Sequence Changes in an 84-Residue Minibinder Against a YCII-Related Domain Protein

The most distinctive feature of the target site is a tryptophan, set among helical residues that include several acids. It belongs to a YCII-related domain-containing protein from an Actinomycetota bacterium, and the chain modelled here may be only one domain of that protein.

Target sequence: MLGRPGPRTRDPIQNTEPYGSLYRSSKQCVIRKLTAVPKRVVVVWRAGPTWTSGGVREQPGWDAHADFIDALIENGTFVMGGPFGDNSGSMSLLEGLTVDEARRIIADDPFVANGVFVLADVREWDVFVDELTARI

Starting binder sequence: MTEAERLLREMRRYAIQMLRSGSYRRAMDLYAEGLEVLRRWLRVEGITGATSKDEGMIMSSVVSEVYRALVAAARGEPSEVLDV

A model of the two together, with the target as the first chain:
């Protein structure tokens, strides 16, 4: 009554359940690990109710917002982004996190707190084509 | 070279620096500088009545042109767009 298939790679903890229950537990652990794999996440922002005229640099809280985003760049989370060309909003590409992690991180954006940005969408993005990196 | 051509080269220079800056604050500062150059370009071209949306769309086209030129250069296909 030993011999755990899980201790090697899939099952972090275990033991006294019926065999079927143990196997389901091991598979549920693997599924949780696989579905928790960090991914690329797209974040779409729109101008919020406190947005004044001009661009993002002219908005209240710009310095705090810029520091917030630059911290995400420095730790490798924010890898691409910028405003839409018509000034209607912005899009950001985040890396190395789940959607739930992304929602928690971006909720701390000073522009969200002060109403300059409204979060329009957060979703996983599977990148199947990346022409910039394909030939480096 | 005409003043319009010089201003276009200057906008492209700001776009290159934006895309390579590695900093959101610096990129947005460079974008703001590029927009000031674009506004001067509009005056030199005799274009009046442009909204901030129109300015953003034109600058977006300049940034897109430069982005494609950087991708092409990475593939060994040099572009005069990057000659600024």
């Amino acid at each position: 009554m030993l011999g755990r298939p899980g201790p090697r790679t899939r099952d972090p903890i275990q033991n006294t359940e019926p065999y079927g229950s143990l196997y389901r537990s091991s598979k549920q652990c693997v599924i949780r690990k696989l579905t928790a794999v960090p991914k690329r996440v797209v974040v779409v922002w729109r101008a919020g109710p406190t947005w004044t005229s001009g661009g993002v640099r002219e908005q209240p809280g710009w310095d705090a917002h810029a520091d917030f985003i630059d911290a995400l760049i420095e730790n490798g989370t924010f890898v691409m982004g910028g405003p839409f060309g018509d000034n209607s909003g912005s899009m950001s590409l985040l890396e190395g996190l789940t959607v739930d992690e992304a929602r928690r991180i971006i909720a701390d954006d000073p522009f969200v707190a002060n109403g300059v940005f409204v979060l329009a969408d957060v979703r996983e993005w599977d990148v199947f084509v990346d022409e910039l990196t394909a030939r480096i | 070279m005409t003043e319009a051509e010089r201003l276009l080269r200057e906008m492209r220079r700001y776009a290159i620096q934006m895309l390579r800056s590695g900093s959101y604050r610096r990129a947005m500062d460079l974008y703001a500088e590029g927009l000031e150059v674009l506004r001067r370009w509009l005056r030199v071209e005799g274009i009046t009545g442009a909204t901030s949306k129109d300015e953003g769309m034109i600058m977006s086209s300049v940034v897109s042109e430069v982005y494609r030129a950087l991708v092409a250069a990475a593939r060994g296909e040099p572009s005069e767009v990057l000659d600024v």

That tryptophan is W62 of the target. Around it lie H65, A66 and I69, which offer a mostly nonpolar surface, and the acids D63, D67 and D70. The basic residue R57 is also within reach. In the starting design, the binder's second helix covered most of this surface, while its third helix lay near the target's L132 and R135. Every verdict on binding below derives from a computational prediction of the interface, and the structures are modelled too; nothing was measured. Each candidate was compared with the working design, meaning the best one so far.

The first candidate combined R25F/D29S/M57V/R75T. In the working design, R25 on helix 2 formed salt bridges with target D63 and D67, hydrogen-bonded to the backbone of D63 and packed against A66, while its own backbone hydrogen-bonded to D70. D29, one turn further along, paired with target R57. On helix 3, M57 only grazed G85, and R75 packed against R135 despite their like charges. Within the binder, the R25F/D29S/M57V/R75T change was predicted to decrease its affinity for the target. The model gave no reliable placement, so the new contacts are unknown. The loss of charged side chains opposite D63, D67 and R57 may have contributed, but the four mutations cannot be separated. The working design was unchanged.

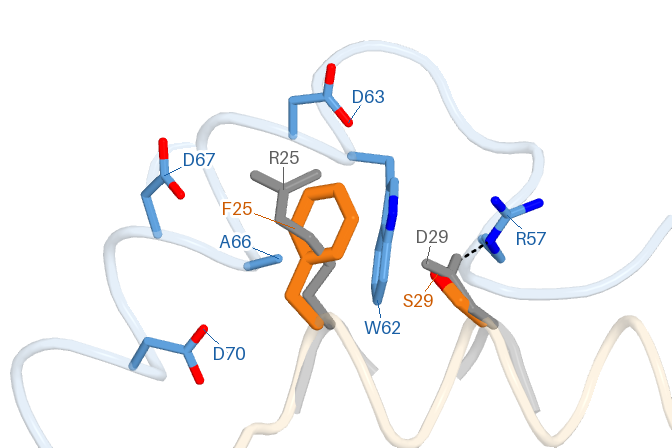
Close-up of R25F and D29S, with the old side chains in gray, the new ones in orange and target residues R57, W62, D63, A66, D67 and D70 in blue. Here and below, any dashes link polar atoms that lie close in one sampled model; some don't hold up in repeat predictions, and the text doesn't count them.

The second candidate was R25L/Y67N. R25 had the contacts just described, and Y67 on helix 3 made only slight contact with target L132. R25L/Y67N, when placed in the working design, was predicted to shift binding unfavorably. No trustworthy pose emerged for either new side chain. Leucine carries no charge to pair with D63 and D67, which plausibly hurt, though the part played by Y67N is unresolved. The working design stayed as it was.

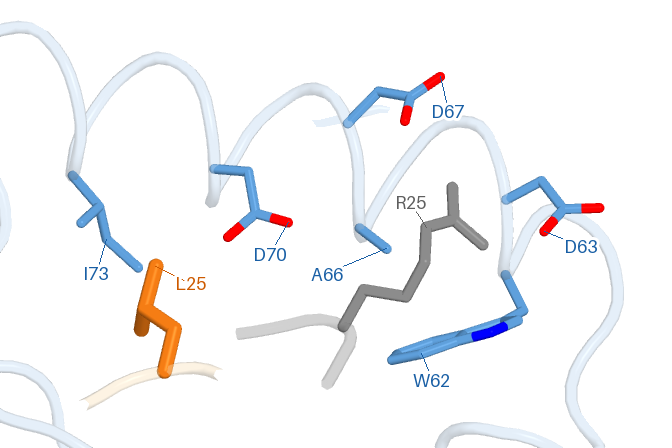
Close-up of R25L, laid onto the earlier design's pose, with target residues W62, D63, A66, D67, D70 and I73.

The third candidate carried Y67F alone, at the helix 3 position that lightly touched L132. Binding of the binder to the target, given Y67F, was predicted to drop. The mutation removes only a hydroxyl group, and the modelled position of the new ring was too uncertain to interpret. The known contacts do not explain the result. Y67 was retained.

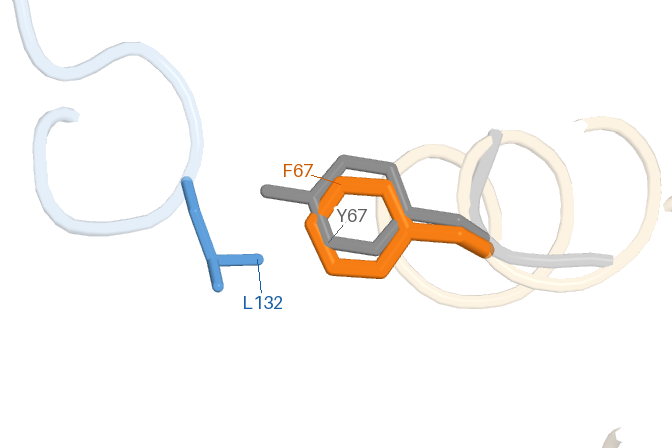
Close-up of Y67F, laid onto the earlier design's pose, with target residue L132.

The fourth candidate was Y24F/A32S/Y67F/R75Q. Y24, on helix 2, packed against target W62, H65, A66 and I69, hydrogen-bonded to H65, and made a backbone hydrogen bond to D70. A32, on the same helix, packed against R57. Y67 brushed L132, and R75 lay against R135. Variant Y24F/A32S/Y67F/R75Q was predicted to be affinity-lowering. Its interface could not be modelled with confidence, so the loss cannot be assigned to one mutation, although Y67F alone had also been predicted to weaken binding. None of the four was carried forward.

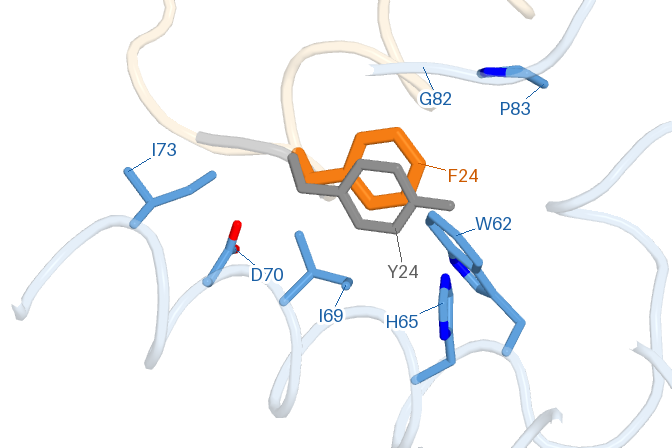
Close-up of Y24F, with target residues W62, H65, I69, D70, I73, G82 and P83.

The fifth candidate was the single mutation R25Y, replacing the arginine that bridged D63 and D67. Introducing R25Y into the binder was predicted to decrease its affinity for the target. Again the pose was unreliable, leaving the tyrosine's contacts unknown. The likely reason is charge: tyrosine is polar and aromatic, but it cannot supply the positive charge that faced two acids. R25 remained in the working design.

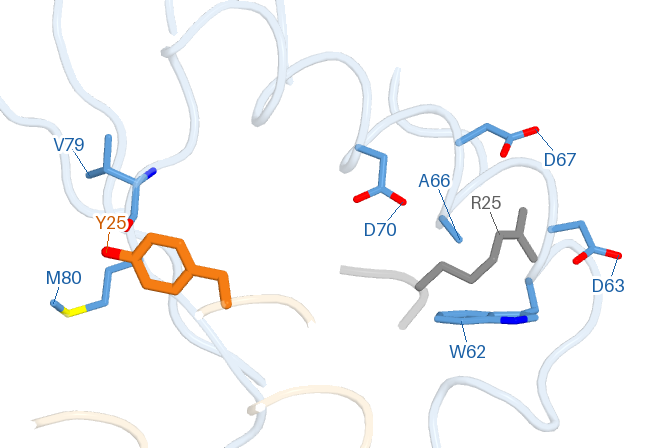
Close-up of R25Y, laid onto the earlier design's pose, with target residues W62, D63, A66, D67, D70, V79 and M80.

The sixth candidate was L19P/M28W. L19, on helix 1, had no steady contact with the target. M28, on helix 2, packed against target V56, R57 and W62. Within the binder, the L19P/M28W change was predicted to increase its affinity for the target by a large margin. W28 kept all three of the methionine's contacts and added P83, while P19 still touched nothing. Elsewhere, Y67 came to pack against I136, and R75 lost its packing on R135. The broader aromatic surface of tryptophan probably suits this nonpolar patch, but L19P was not tested apart from it. Both mutations entered the working design.

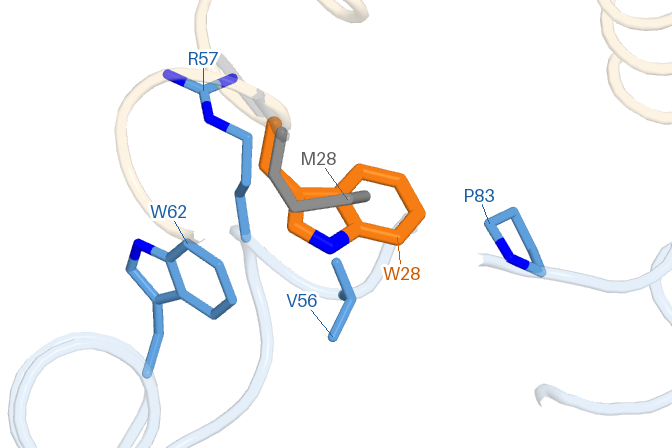
Close-up of M28W, with target residues V56, R57, W62 and P83.

The seventh candidate was G34M. G34 sat on helix 2 without a steady target contact. G34M, when placed in the working design, was predicted to shift binding favorably, and by a large margin. M34 did not contact the target either, and the Y67 packing on I136 disappeared. The contacts therefore do not account for the gain. An effect within the binder is possible, since glycine is more flexible than methionine and favors helices less. M34 was carried forward.

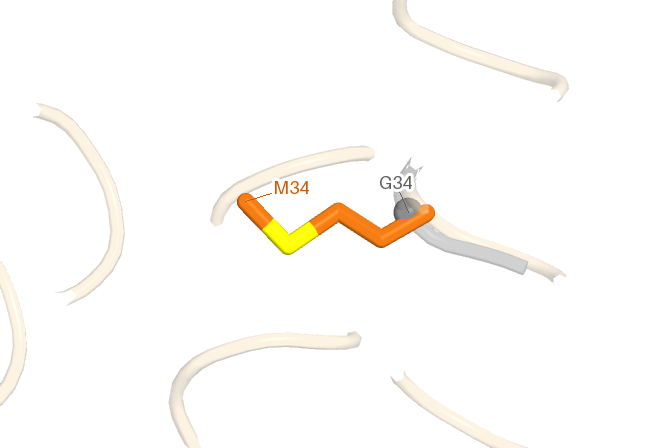
Close-up of G34M, with no target residue close enough to be drawn.

The eighth candidate placed Y24F by itself in the working design. Y24 still packed against W62, H65, A66 and I69 and hydrogen-bonded to H65, with its backbone bonded to D70. Binding of the binder to the target, given Y24F, was predicted to drop sharply. F24 kept the full set of packing contacts and the backbone bond, but the hydrogen bond to H65 was gone; Y67 also gained packing on L132. Phenylalanine has no hydroxyl, so the missing polar contact is the likeliest cause. Y24 was kept.

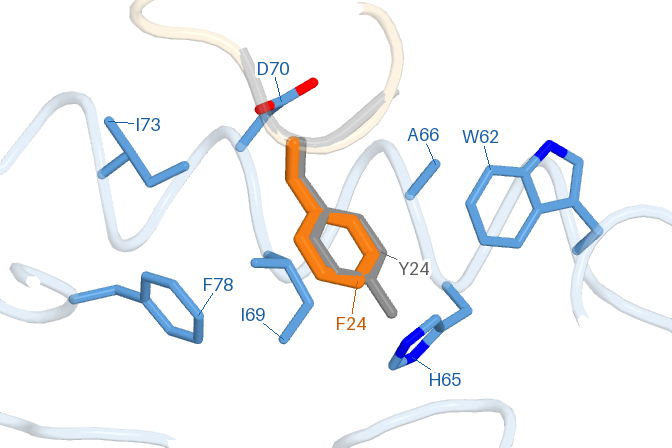
Close-up of Y24F, with target residues W62, H65, A66, I69, D70, I73 and F78.

The ninth candidate was R25V/W28F/V71L/R75Y. R25 retained its salt bridges and hydrogen bonds and now packed against D63 as well as A66. W28 covered V56, R57, W62 and P83. On helix 3, V71 packed against L132, and R75 both lay against R135 and hydrogen-bonded to the backbone of E131. Variant R25V/W28F/V71L/R75Y was predicted to be strongly affinity-lowering. The model could not place the new side chains dependably. Replacing R25 with an uncharged residue fits the earlier losses at that position, but the shares of the other three mutations are unknown. The working design did not change.

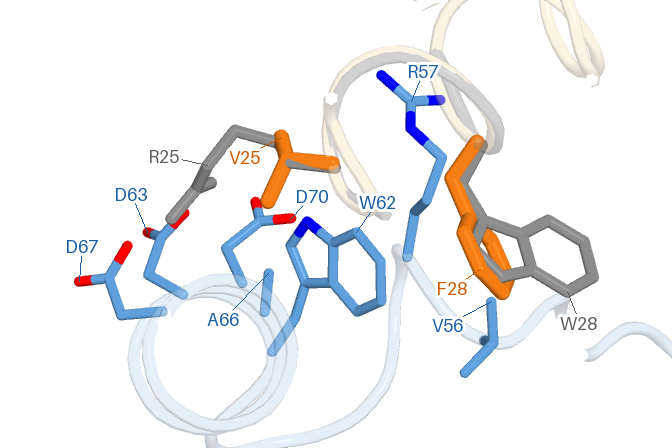
Close-up of R25V and W28F, laid onto the earlier design's pose, with target residues V56, R57, W62, D63, A66, D67 and D70.

The tenth candidate was Y24I/A32W/Y67M/V71M. Y24 had its aromatic packing and its bond to H65, A32 packed on R57, Y67 grazed M80 and L132, and V71 packed on L132. Introducing Y24I/A32W/Y67M/V71M into the binder was predicted to decrease its affinity for the target greatly. I24 packed only on A66 and I69, though its backbone bond to D70 survived. W32 and M71 kept their predecessors' contacts, whereas M67 had none that were steady. The backbone bond from R25 to D70 and the bond from R75 to the E131 backbone were also lost. Isoleucine lacks both the ring and the hydroxyl of tyrosine, a plausible part of the loss. All four mutations were dropped.

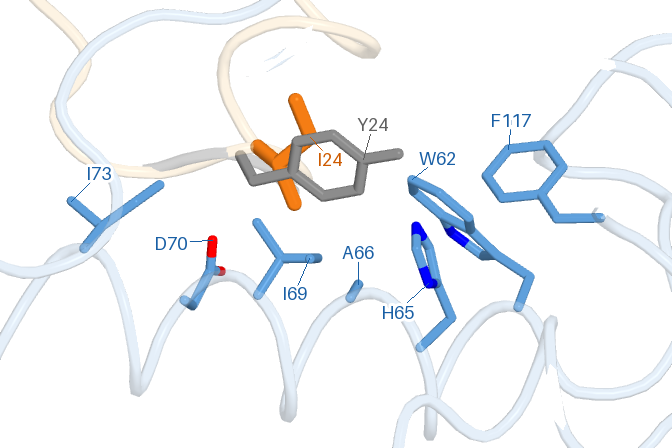
Close-up of Y24I, with target residues W62, H65, A66, I69, D70, I73 and F117.

The eleventh candidate was D29S alone, at the helix 2 aspartate that formed a salt bridge with target R57. Within the binder, the D29S change was predicted to decrease its affinity for the target by a large margin. S29 made only glancing contact with R57, and R25 no longer packed against D63. Serine is polar but uncharged, so the likely reason is the loss of the ionic pair. D29 stayed.

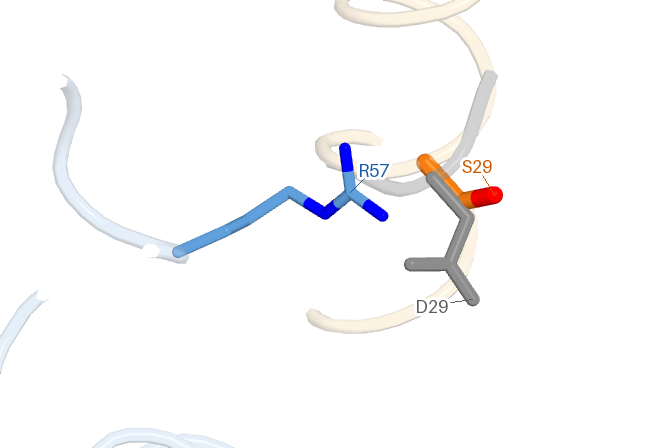
Close-up of D29S, with target residue R57.

The twelfth candidate was Y24W/R25Y/A32L/R75P. These positions supplied, in order, the packing around W62 with the bond to H65, the salt bridges to D63 and D67, the packing on R57, and the contacts with E131 and R135. Y24W/R25Y/A32L/R75P, when placed in the working design, was predicted to shift binding strongly in the unfavorable direction. No dependable interface was modelled. R25Y had already been predicted to weaken binding alone, and proline tends to disrupt helices, but the individual effects remain entangled. The working design was retained.

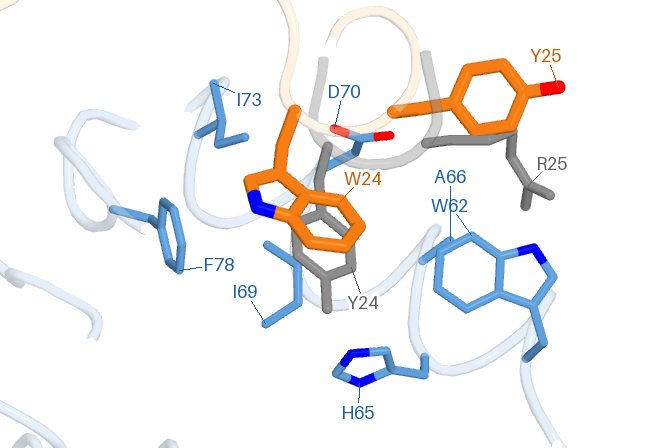
Close-up of Y24W and R25Y, laid onto the earlier design's pose, with target residues W62, H65, A66, I69, D70, I73 and F78.

The thirteenth candidate was G22Q/S23M/Y24N/R75M. G22, in the loop before helix 2, slightly touched I73, and its neighbor S23 hydrogen-bonded to D70. Y24 and R75 had the contacts already described. Binding of the binder to the target, given G22Q/S23M/Y24N/R75M, was predicted to fall far. The new contacts could not be modelled with certainty. Asparagine has no aromatic ring to cover W62, and methionine cannot replace serine's hydroxyl, so either change may have contributed. None was adopted.

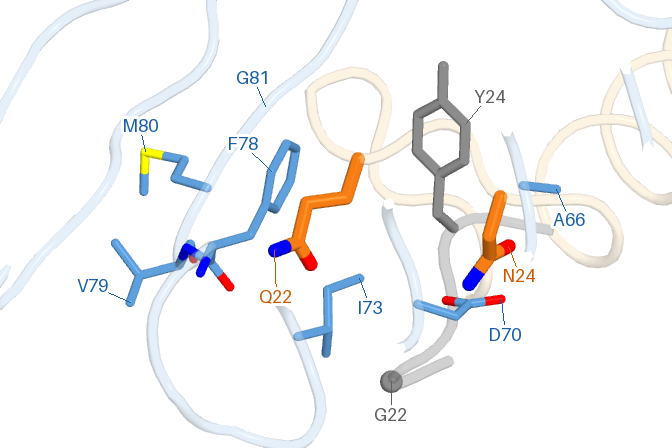
Close-up of Y24N and G22Q, laid onto the earlier design's pose, with target residues A66, D70, I73, F78, V79, M80 and G81.

The fourteenth candidate was V71I, at the helix 3 position that packed against L132. Variant V71I was predicted to be affinity-preserving. I71 packed against the same leucine. The two side chains are both nonpolar and branched and differ little in size, which probably explains the similar result. V71 remained in the working design.

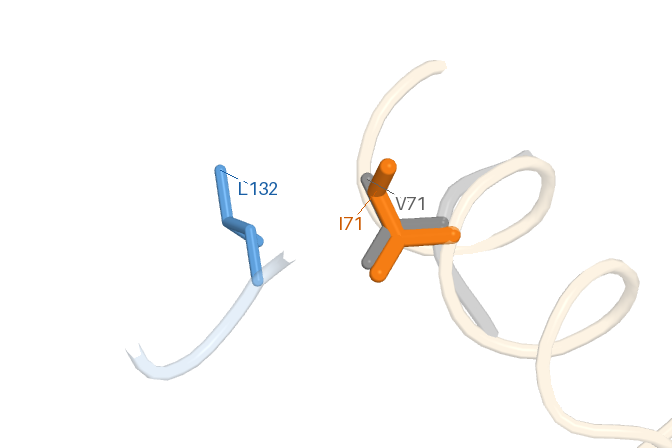
Close-up of V71I, with target residue L132.

The fifteenth candidate was L35Y/E45K/V71I/E80P. L35 and E45 on helix 2, and E80 in the loop after helix 3, had no steady target contacts; V71 packed on L132. Introducing L35Y/E45K/V71I/E80P into the binder was predicted to increase its affinity for the target, a plain gain but not a large one. I71 again packed on L132, and the other three new residues still made no steady contact. Because V71I alone had made almost no difference, the gain probably depended on the others, singly or together, but the contacts do not show how. All four mutations were carried forward.

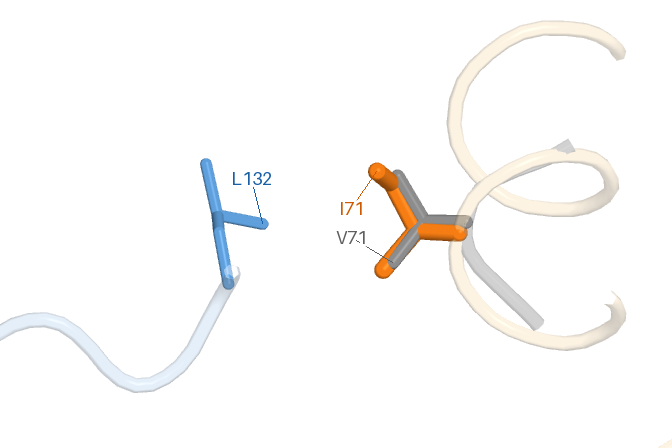
Close-up of V71I within the four-mutation candidate, with target residue L132.

The sixteenth candidate was S23V, at the loop serine that hydrogen-bonded to D70. Within the binder, the S23V change was predicted to decrease its affinity for the target substantially. The binder shifted in the model. V23 reached D70 only through its backbone, I71 lost L132, and R75 lost its bond to the E131 backbone, while S52 gained a hydrogen bond to N87. Valine's side chain cannot hydrogen-bond, which may have loosened this end of the interface. S23 was kept.

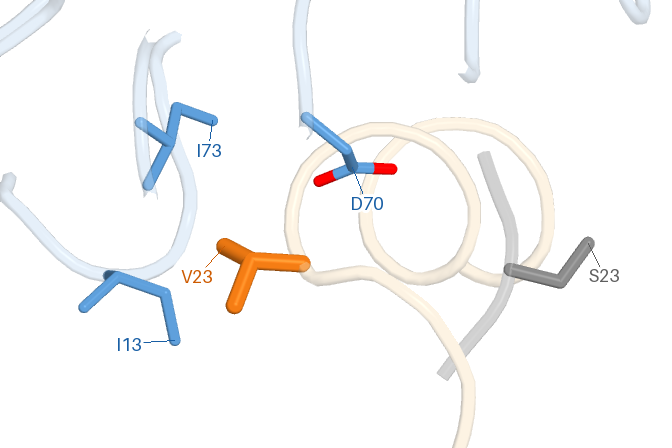
Close-up of S23V, with the old binder laid onto the new pose and target residues I13, D70 and I73.

The seventeenth candidate was Y24S/A32Y, affecting the tyrosine beside W62 and the alanine packed on R57. Y24S/A32Y, when placed in the working design, was predicted to shift binding unfavorably by a large margin. S24 packed only on I69 and kept its backbone bond to D70. Y32 still packed on R57, but W28 no longer did, and R25 lost its backbone bond to D70. Serine is too small to replace the tyrosine's aromatic surface, a likely contributor, though A32Y was not isolated. Neither mutation was kept.

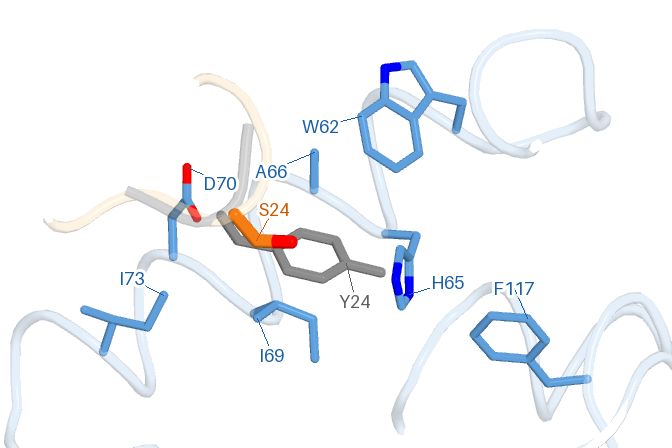
Close-up of Y24S, with target residues W62, H65, A66, I69, D70, I73 and F117.

The working design after the last candidate was therefore the one that had taken up L35Y/E45K/V71I/E80P, on top of L19P, M28W and G34M. It was predicted to bind far better than the starting design.

Final binder sequence: MTEAERLLREMRRYAIQMPRSGSYRRAWDLYAEMYEVLRRWLRVKGITGATSKDEGMIMSSVVSEVYRALIAAARGEPSPVLDV

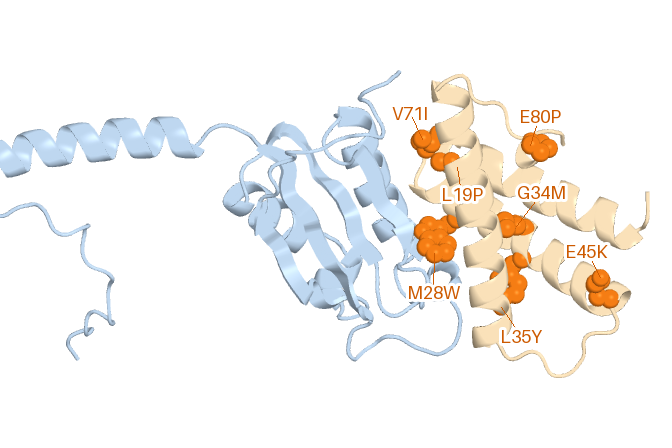
The whole final complex, with the target in pale blue, the binder in pale orange and the side chains that differ from the start shown as orange spheres.

Taken together, the predictions favored a binder whose second helix matched both the nonpolar and the charged parts of this site. Position 24 called for tyrosine: its ring covered W62, H65, A66 and I69, and its hydroxyl group appeared to matter as well, since phenylalanine alone was predicted to be much weaker. Position 25 favored arginine opposite D63 and D67; every uncharged replacement there accompanied a predicted loss, including tyrosine on its own. Position 29 favored an acid to pair with R57, and position 23 favored serine, whose hydroxyl could meet D70. At position 28, a large aromatic side chain seemed to suit V56, R57, W62 and P83, although tryptophan arrived together with L19P.

The third helix gave less certain lessons. Valine and isoleucine were nearly interchangeable against L132 at position 71. Replacements of A32 and R75 appeared only in losing combinations, so keeping those residues is prudent rather than proven. Y67 also seemed worth keeping, for reasons its slight contacts do not reveal. The gains that came with G34M and with L35Y/E45K/V71I/E80P show that residues away from the target can matter to the prediction. What the predictions most clearly advised against was removing the charges at positions 25 and 29, or the polar groups at positions 23 and 24.